# Editing a minibinder against thioredoxin

The target was thioredoxin from a seed plant (Spermatophyta).

Target sequence: MEVSELNKSRVVLIDSLQSWDFYVTQATTQNSPVVAHFTASWCIPSVTMGPVFDDLASSYPDLLFLTVDVDEVKEVATKMDVKAMPTFLLLNNGAVVDKVVGANPEEIKKRIDGLAQSTRVSLA

Starting binder sequence: VNLDELSDEELERRYERILELSIEHQNRAYARFGGPPFLAGAEDEIEDEEARAEWRARERYNRELMREFEELLAAMRRARRRRRRR

Predicted structure:
Amino acid sequence: MEVSELNKSRVVLIDSLQSWDFYVTQATTQNSPVVAHFTASWCIPSVTMGPVFDDLASSYPDLLFLTVDVDEVKEVATKMDVKAMPTFLLLNNGAVVDKVVGANPEEIKKRIDGLAQSTRVSLA
Amino acid sequence: VNLDELSDEELERRYERILELSIEHQNRAYARFGGPPFLAGAEDEIEDEEARAEWRARERYNRELMREFEELLAAMRRARRRRRRR
Repeated sequence: MEVSELNKSRVVLIDSLQSWDFYVTQATTQNSPVVAHFTASWCIPSVTMGPVFDDLASSYPDLLFLTVDVDEVKEVATKMDVKAMPTFLLLNNGAVVDKVVGANPEEIKKRIDGLAQSTRVSLA
Repeated sequence: VNLDELSDEELERRYERILELSIEHQNRAYARFGGPPFLAGAEDEIEDEEARAEWRARERYNRELMREFEELLAAMRRARRRRRRR
């Protein structure tokens, strides 16, 4: 198995419940909101959101962007009560503050932009 | 038809159409089979032969949509790169 060149994307691929907990806790410590994309390889809408999510991660450097494949990390999907793909969870201080179900790039961008702006203005 | 000859608006319409079809298909499969429809191992848990045959047909359609959508997405990325080269 070869490790290909790391993706230039800022999206972190979650590979375990432990890594999920680590990154959410790290983001909380840094006052960084989290956006998590729950996907599956058989789910066309979630796969096609991958490039959209990469672009959003590049546009919002103050936010942490995570991807969870629900077939590979079933424990995180169960813990976060994700029952459909794609689902996007927006977290602040470790708590879910928004949940977007479905592949709507304009809706998720709007929700992320609002979260990013409120964090930049009201952090203190 | 050659996807590289389509306008950005035509590519976007095709993107939205395929995405709508896949969402509708996924929702119907979810309702029919009680959960995310094409999880690894899901077919093996279906004992009824008619239901299993239906599962296979829906999974085949999903793969067809995926192939078409991947081609479309690649074309859209090429179009974006062409604009950035100005």

Every structure and binding outcome here came from computational prediction, and none was measured.

## Around the target's Trp42 and Ile44

Step 1 made the binder edits Pro37→Phe/Leu39→Asn/Phe69→Asp. Loop residues Pro37 and Leu39 had rested on the target's Trp42, and Phe69, in helix 2, on its Ile44 and Thr48. The combined change decreased predicted affinity, so the starting design remained the template, the best design so far. The variant could not be placed reliably. Polar side chains probably suited these largely nonpolar patches poorly, though no single edit could be blamed.

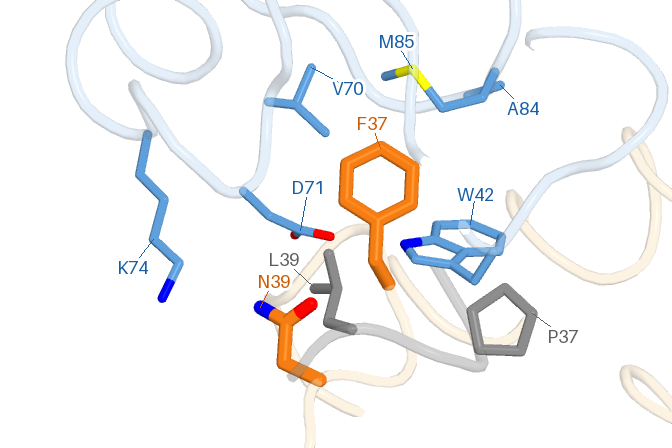
Leu39→Asn/Pro37→Phe near target Trp42, Val70 and Met85, with old side chains gray, new ones orange and target residues blue. The close-ups each come from a single predicted structure, whose polar contacts are dashed; only those that persist from model to model count as bonds in the text.

Step 2, Met66→Leu, changed a helix 2 residue lying against the target's Ile44 and Val47. Predicted binding was enhanced, and the mutant became the template. Leu66 contacted the target's Trp42 and Ile44, suggesting that a branched, less flexible side chain fitted well between them.

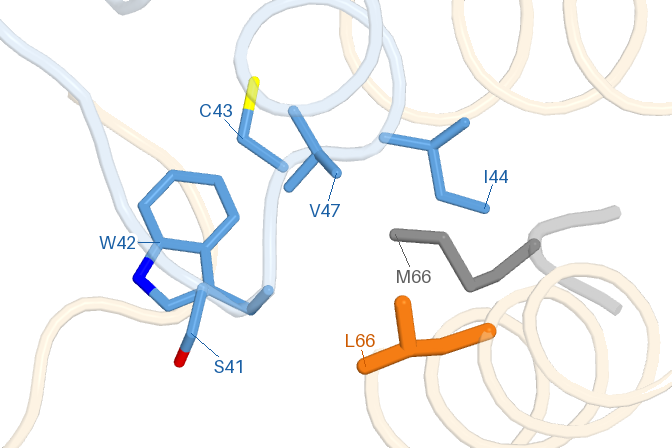
Met66→Leu near target Trp42, Ile44 and Val47.

## The target's acidic patch and the helix bearing Ile44

Step 3 was Ala40→Lys, in the loop, where the backbone hydrogen-bonded to the target's Asp71. With this edit, the target was predicted to find the binder a tighter partner, and it was kept. Lys40 retained that bond, added a backbone bond to the target's Lys74, leaned on Asp71 and formed a salt bridge with neighboring Glu72. A long, positive side chain plausibly complemented this acidic patch.

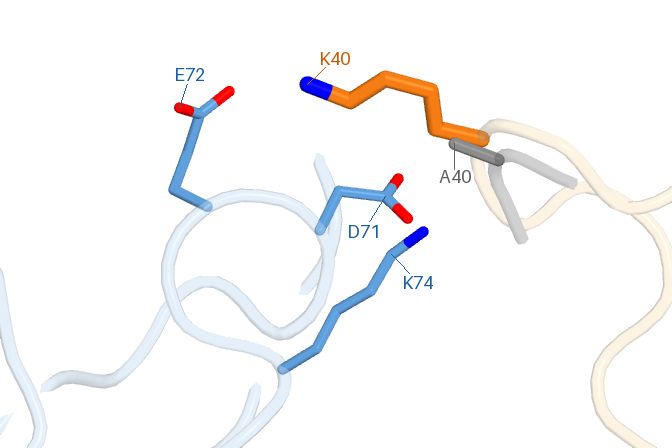
Ala40→Lys near target Asp71, Glu72 and Lys74.

Step 4, Phe69→Leu, replaced a ring that now covered the target's Ile44, Val47 and Thr48. This binder was a weaker predicted hit than the template and was dropped. Leu69 reached Ile44 and Thr48 but not Val47, and the binder's Lys40 lost its bond to the target's Lys74. Either loss may have mattered.

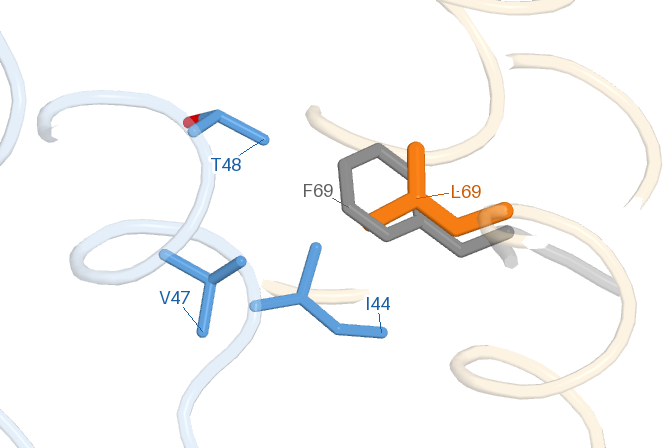
Phe69→Leu near target Ile44, Val47 and Thr48.

Step 5 combined Tyr30→Arg/Gly35→Ile/Lys40→Arg. Tyr30, in helix 1, had grazed the target's Lys83, loop residue Gly35 had no stable partner, and Lys40 had held the acidic patch. The change lowered computed affinity and was discarded. Arg40 reproduced lysine's contacts, Arg30 met the target's Ala84, and Ile35 stayed unengaged. The binder's Pro36, however, came off the target's Trp42, perhaps because replacing flexible glycine strained the loop.

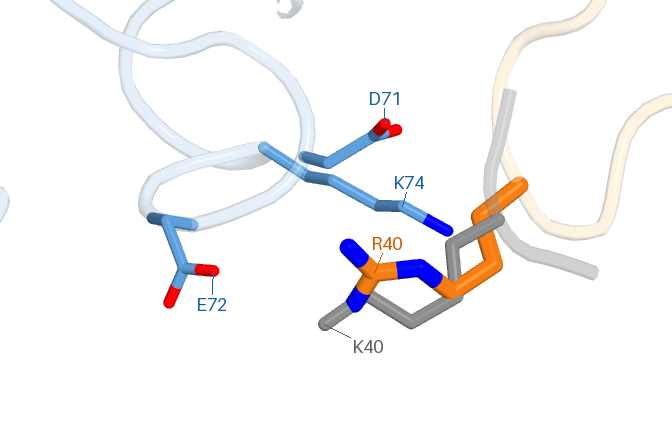
Lys40→Arg near target Asp71, Glu72 and Lys74.

## The binder's loop and second helix

Step 6, Leu65→Glu, altered a helix 2 residue that only brushed the target's Ile44. Modelled binding was greatly diminished, and the template stood. No dependable bound arrangement emerged. A carboxylate is costly to strip of water, which may explain why even the rim of this hydrophobic patch tolerated it badly.

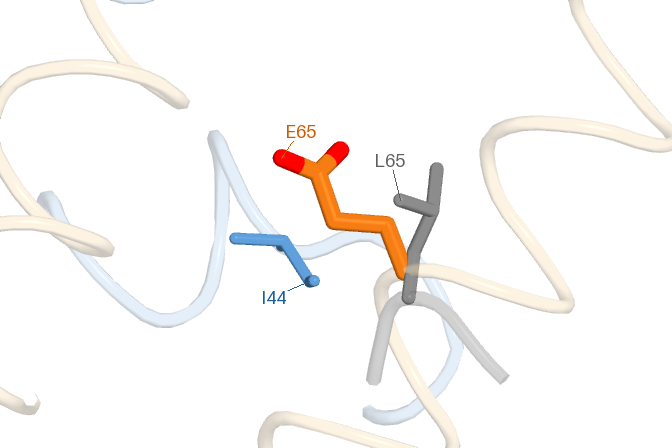
Leu65→Glu beside target Ile44.

Step 7 made Ile18→Phe/Pro36→Ala/Phe38→Trp. Ile18, in helix 1, had skimmed the target's Ile44, and Pro36 had lain against its Trp42, Lys83 and Met85. Phe38 had gripped that same tryptophan through packing and a backbone hydrogen bond. These edits made the binder a far looser predicted partner, and none was kept. With no trustworthy complex to inspect, a disturbed fit around the tryptophan was only one possible cause.

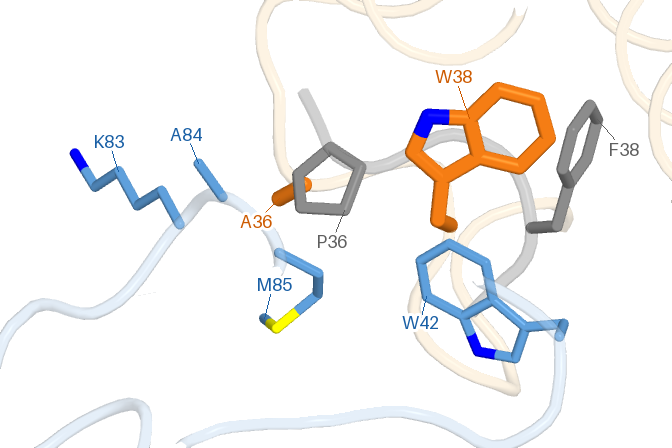
Pro36→Ala/Phe38→Trp near target Trp42, Lys83 and Met85.

Step 8, Ala53→Arg, changed a helix 2 position without lasting target contact. The predicted hit was comparable to the template, which was retained. Arg53 also found no partner, the likely reason it mattered little. Elsewhere, the binder's Tyr30 gained packing against the target's Ala84 and a hydrogen bond to its Met85 backbone, without evident benefit.

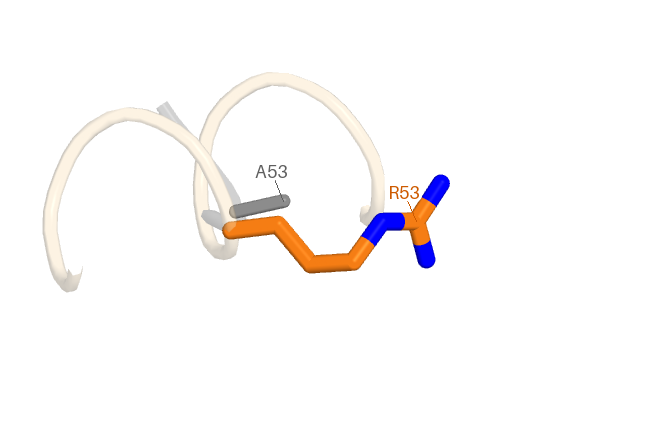
Ala53→Arg, with no target residue near enough to draw.

Step 9 paired Asn27→Asp/Phe69→Thr. Asn27, in helix 1, had no persistent contact, while Phe69 still spanned the target's Ile44, Val47 and Thr48. The change increased predicted affinity, and both edits entered the template. Asp27 remained unengaged, and Thr69 touched only the target's Ile44. Elsewhere, the binder's Ser22 and Leu65 settled against the target's Pro45 and Ile44, respectively, and its Gln26 traded contact with the target's Cys43 for a hydrogen bond to the Met85 backbone. Threonine may have let the helices seat differently, but neither edit was tested alone.

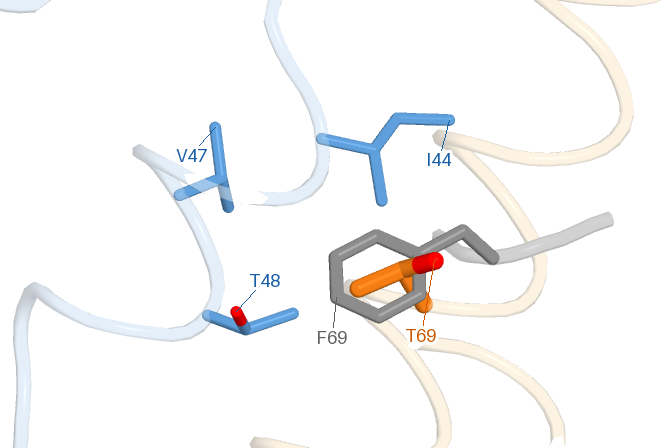
Phe69→Thr near target Ile44, Val47 and Thr48.

Step 10 was Glu49→Pro, early in helix 2, where the binder made no sustained contact. Predicted binding was preserved, and the edit was not adopted. Pro49 likewise left the target alone, and proline is often tolerated near the start of a helix.

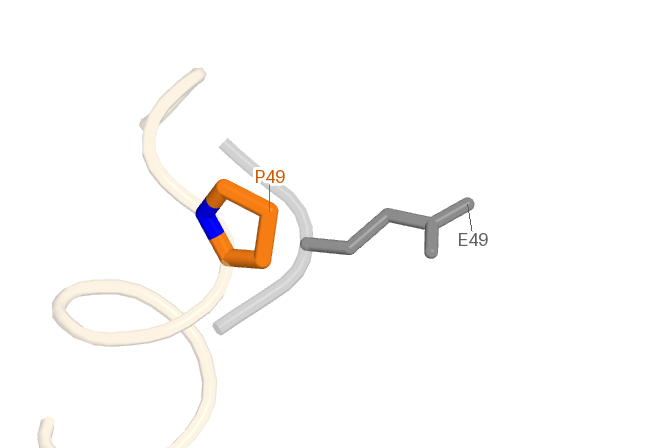
Glu49→Pro, with no target residue within drawing range.

## The target's Pro45 and Thr48

Step 11 introduced Ile23→Phe/Lys40→Thr/Arg85→Lys. Ile23, in helix 1, had sat on the target's Pro45, Lys40 had engaged its Asp71 and Glu72, and Arg85, ending helix 2, had no regular partner. The target was predicted to find this binder a much looser partner, so the template stayed. Phe23 reached the target's Pro45 and Ala103, and the binder's Leu19 gained the target's Thr48, but Thr40 kept only the backbone bond to Asp71. Crowding by the ring or the lost salt bridge could have contributed.

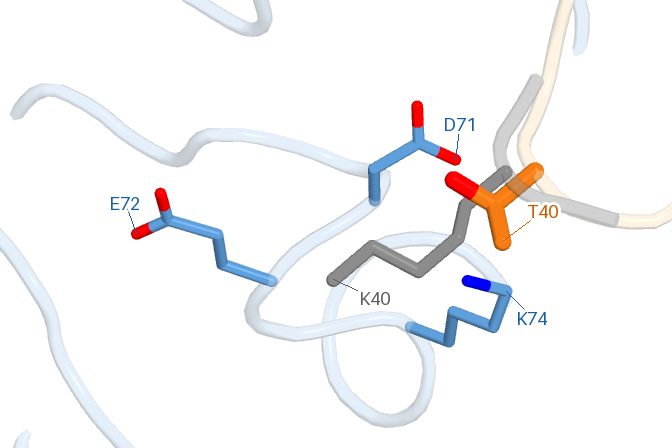
Lys40→Thr near target Asp71, Glu72 and Lys74.

Step 12, Ser22→Tyr, replaced a helix 1 residue touching the target's Ile44 and Pro45. The result was a far weaker computed hit than the template and was rejected. Tyr22 contacted the target's Cys43, Ile44 and Pro45, but the binder shifted. Its Tyr15 and Leu73 gained the target's Thr48, while its Leu19, Ile23 and Gln26 all left Pro45. The bulky ring apparently wedged the helix away.

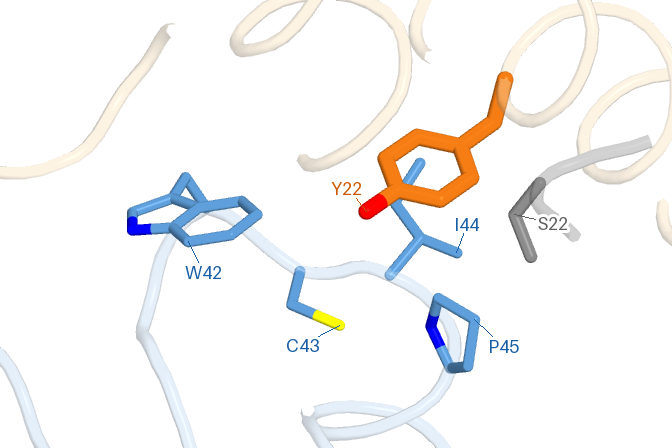
Ser22→Tyr near target Cys43, Ile44 and Pro45.

Step 13 made Tyr61→Arg/Thr69→Leu in helix 2. Tyr61 had lacked a stable contact, and Thr69 had touched the target's Ile44. The change sharply decreased predicted affinity and was set aside. Arg61 found no partner, and Leu69 met the target's Thr48 instead of Ile44. The binder's Ser22, Leu65 and Arg80 lost their respective contacts with the target's Pro45, Ile44 and Asp55. Leucine had now fared worse against both a larger and a smaller residue, suggesting a problem of shape more than size, although Arg61 may have contributed.

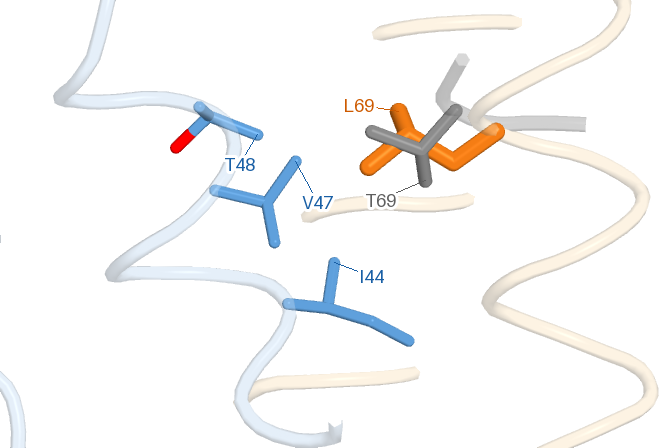
Thr69→Leu near target Ile44, Val47 and Thr48.

## The target's N-terminus and the binder's first helix

Step 14 combined Lys40→Ala/Arg81→Tyr/Arg84→Ala. Lys40 had bound the target's Asp71 and Glu72. In helix 2, Arg81 had formed a salt bridge with the target's Glu5, and Arg84 had no consistent contact. Predicted binding was enhanced, and this mutant became the template. Ala40 kept only the backbone bond to Asp71. Tyr81 lay against the target's Val3 and Leu6, Ala84 grazed its Met1 and Leu6, and the binder's Leu19 gained the target's Pro105. Since lysine had earlier beaten alanine at position 40, the new nonpolar packing may have outweighed a loss there.

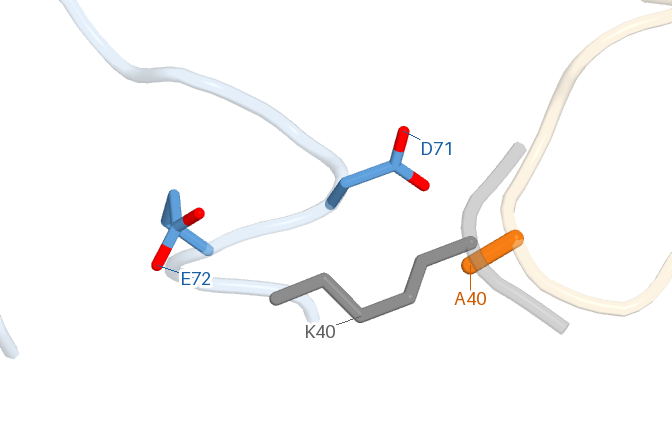
Lys40→Ala near target Asp71 and Glu72.

Step 15, Gln26→Arg, changed a helix 1 residue that rested on the target's Pro45 and hydrogen-bonded to its Met85 backbone. With arginine, the binder was expected to be a far looser partner, and glutamine stayed. No convincing complex was obtained. Arginine was probably too long, or its charge too hard to bury, to replace the neutral amide.

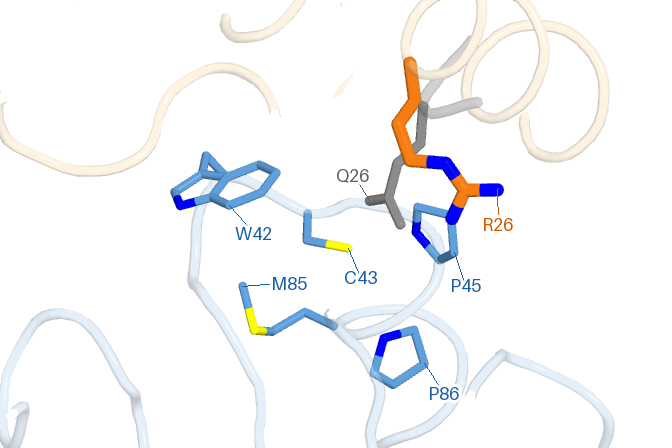
Gln26→Arg near target Pro45, Met85 and Pro86.

Step 16 made Ile18→Met/Leu19→Phe/Leu65→Asn. Ile18 had lightly touched the target's Thr48, Leu19 had contacted its Pro45 and Pro105, and Leu65 its Ile44. This binder was a much weaker predicted hit than the template and was not kept. Its placement was too uncertain to reveal contacts. A polar residue at position 65 echoed step 6, but the helix 1 edits could also have been responsible.

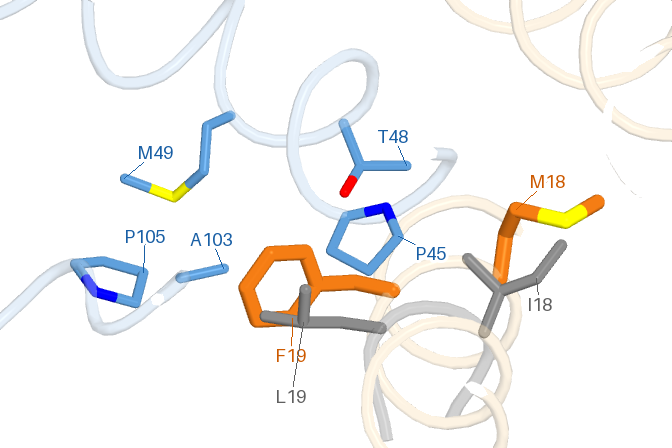
Leu19→Phe/Ile18→Met near target Pro45, Thr48 and Pro105.

## The whole interface

The best design came from step 14 and carried Asn27→Asp/Met66→Leu/Phe69→Thr/Arg81→Tyr/Arg84→Ala, with position 40 back at alanine. It was predicted to bind far better than the starting design, through a confidently modelled interface.

Final binder sequence: VNLDELSDEELERRYERILELSIEHQDRAYARFGGPPFLAGAEDEIEDEEARAEWRARERYNRELLRETEELLAAMRRARYRRARR

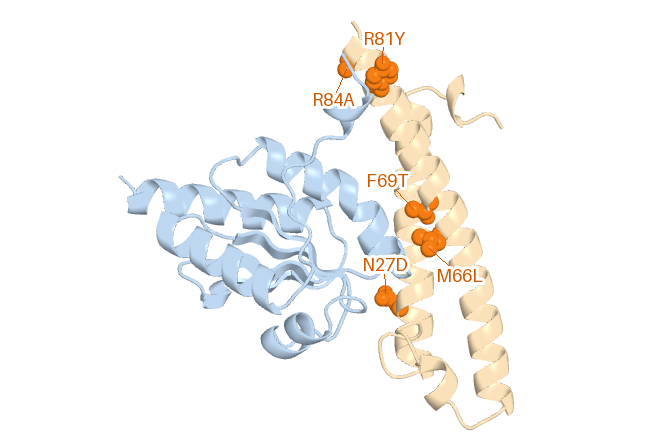
The final complex, with the target pale blue, the binder pale orange and side chains differing from the start as orange spheres.

The predictions favored a nonpolar binder loop, Pro36 to Leu39, around the target's Trp42, with hydrogen bonds from the binder's Phe38 backbone and Asn62. Binder position 40 held the target's Asp71 through its backbone, and lysine there helped but was dispensable. In helix 1, they favored aliphatic Leu19 and Ile23 and a small Ser22 against the target's Pro45, with the binder's Gln26 and Tyr30 bonding to the target's Met85 backbone.

In helix 2, they favored leucines at 65 and 66 and, in company with Asp27, threonine at 69, all against the target's Ile44. Farther along, the binder's Arg80 paired with the target's Asp55, and its aromatic Tyr81 covered the target's Val3 and Leu6. Single edits argued against tyrosine at 22, arginine at 26, glutamate at 65 and leucine at 69, while combined edits more tentatively warned against reshaping binder residues 35 to 39.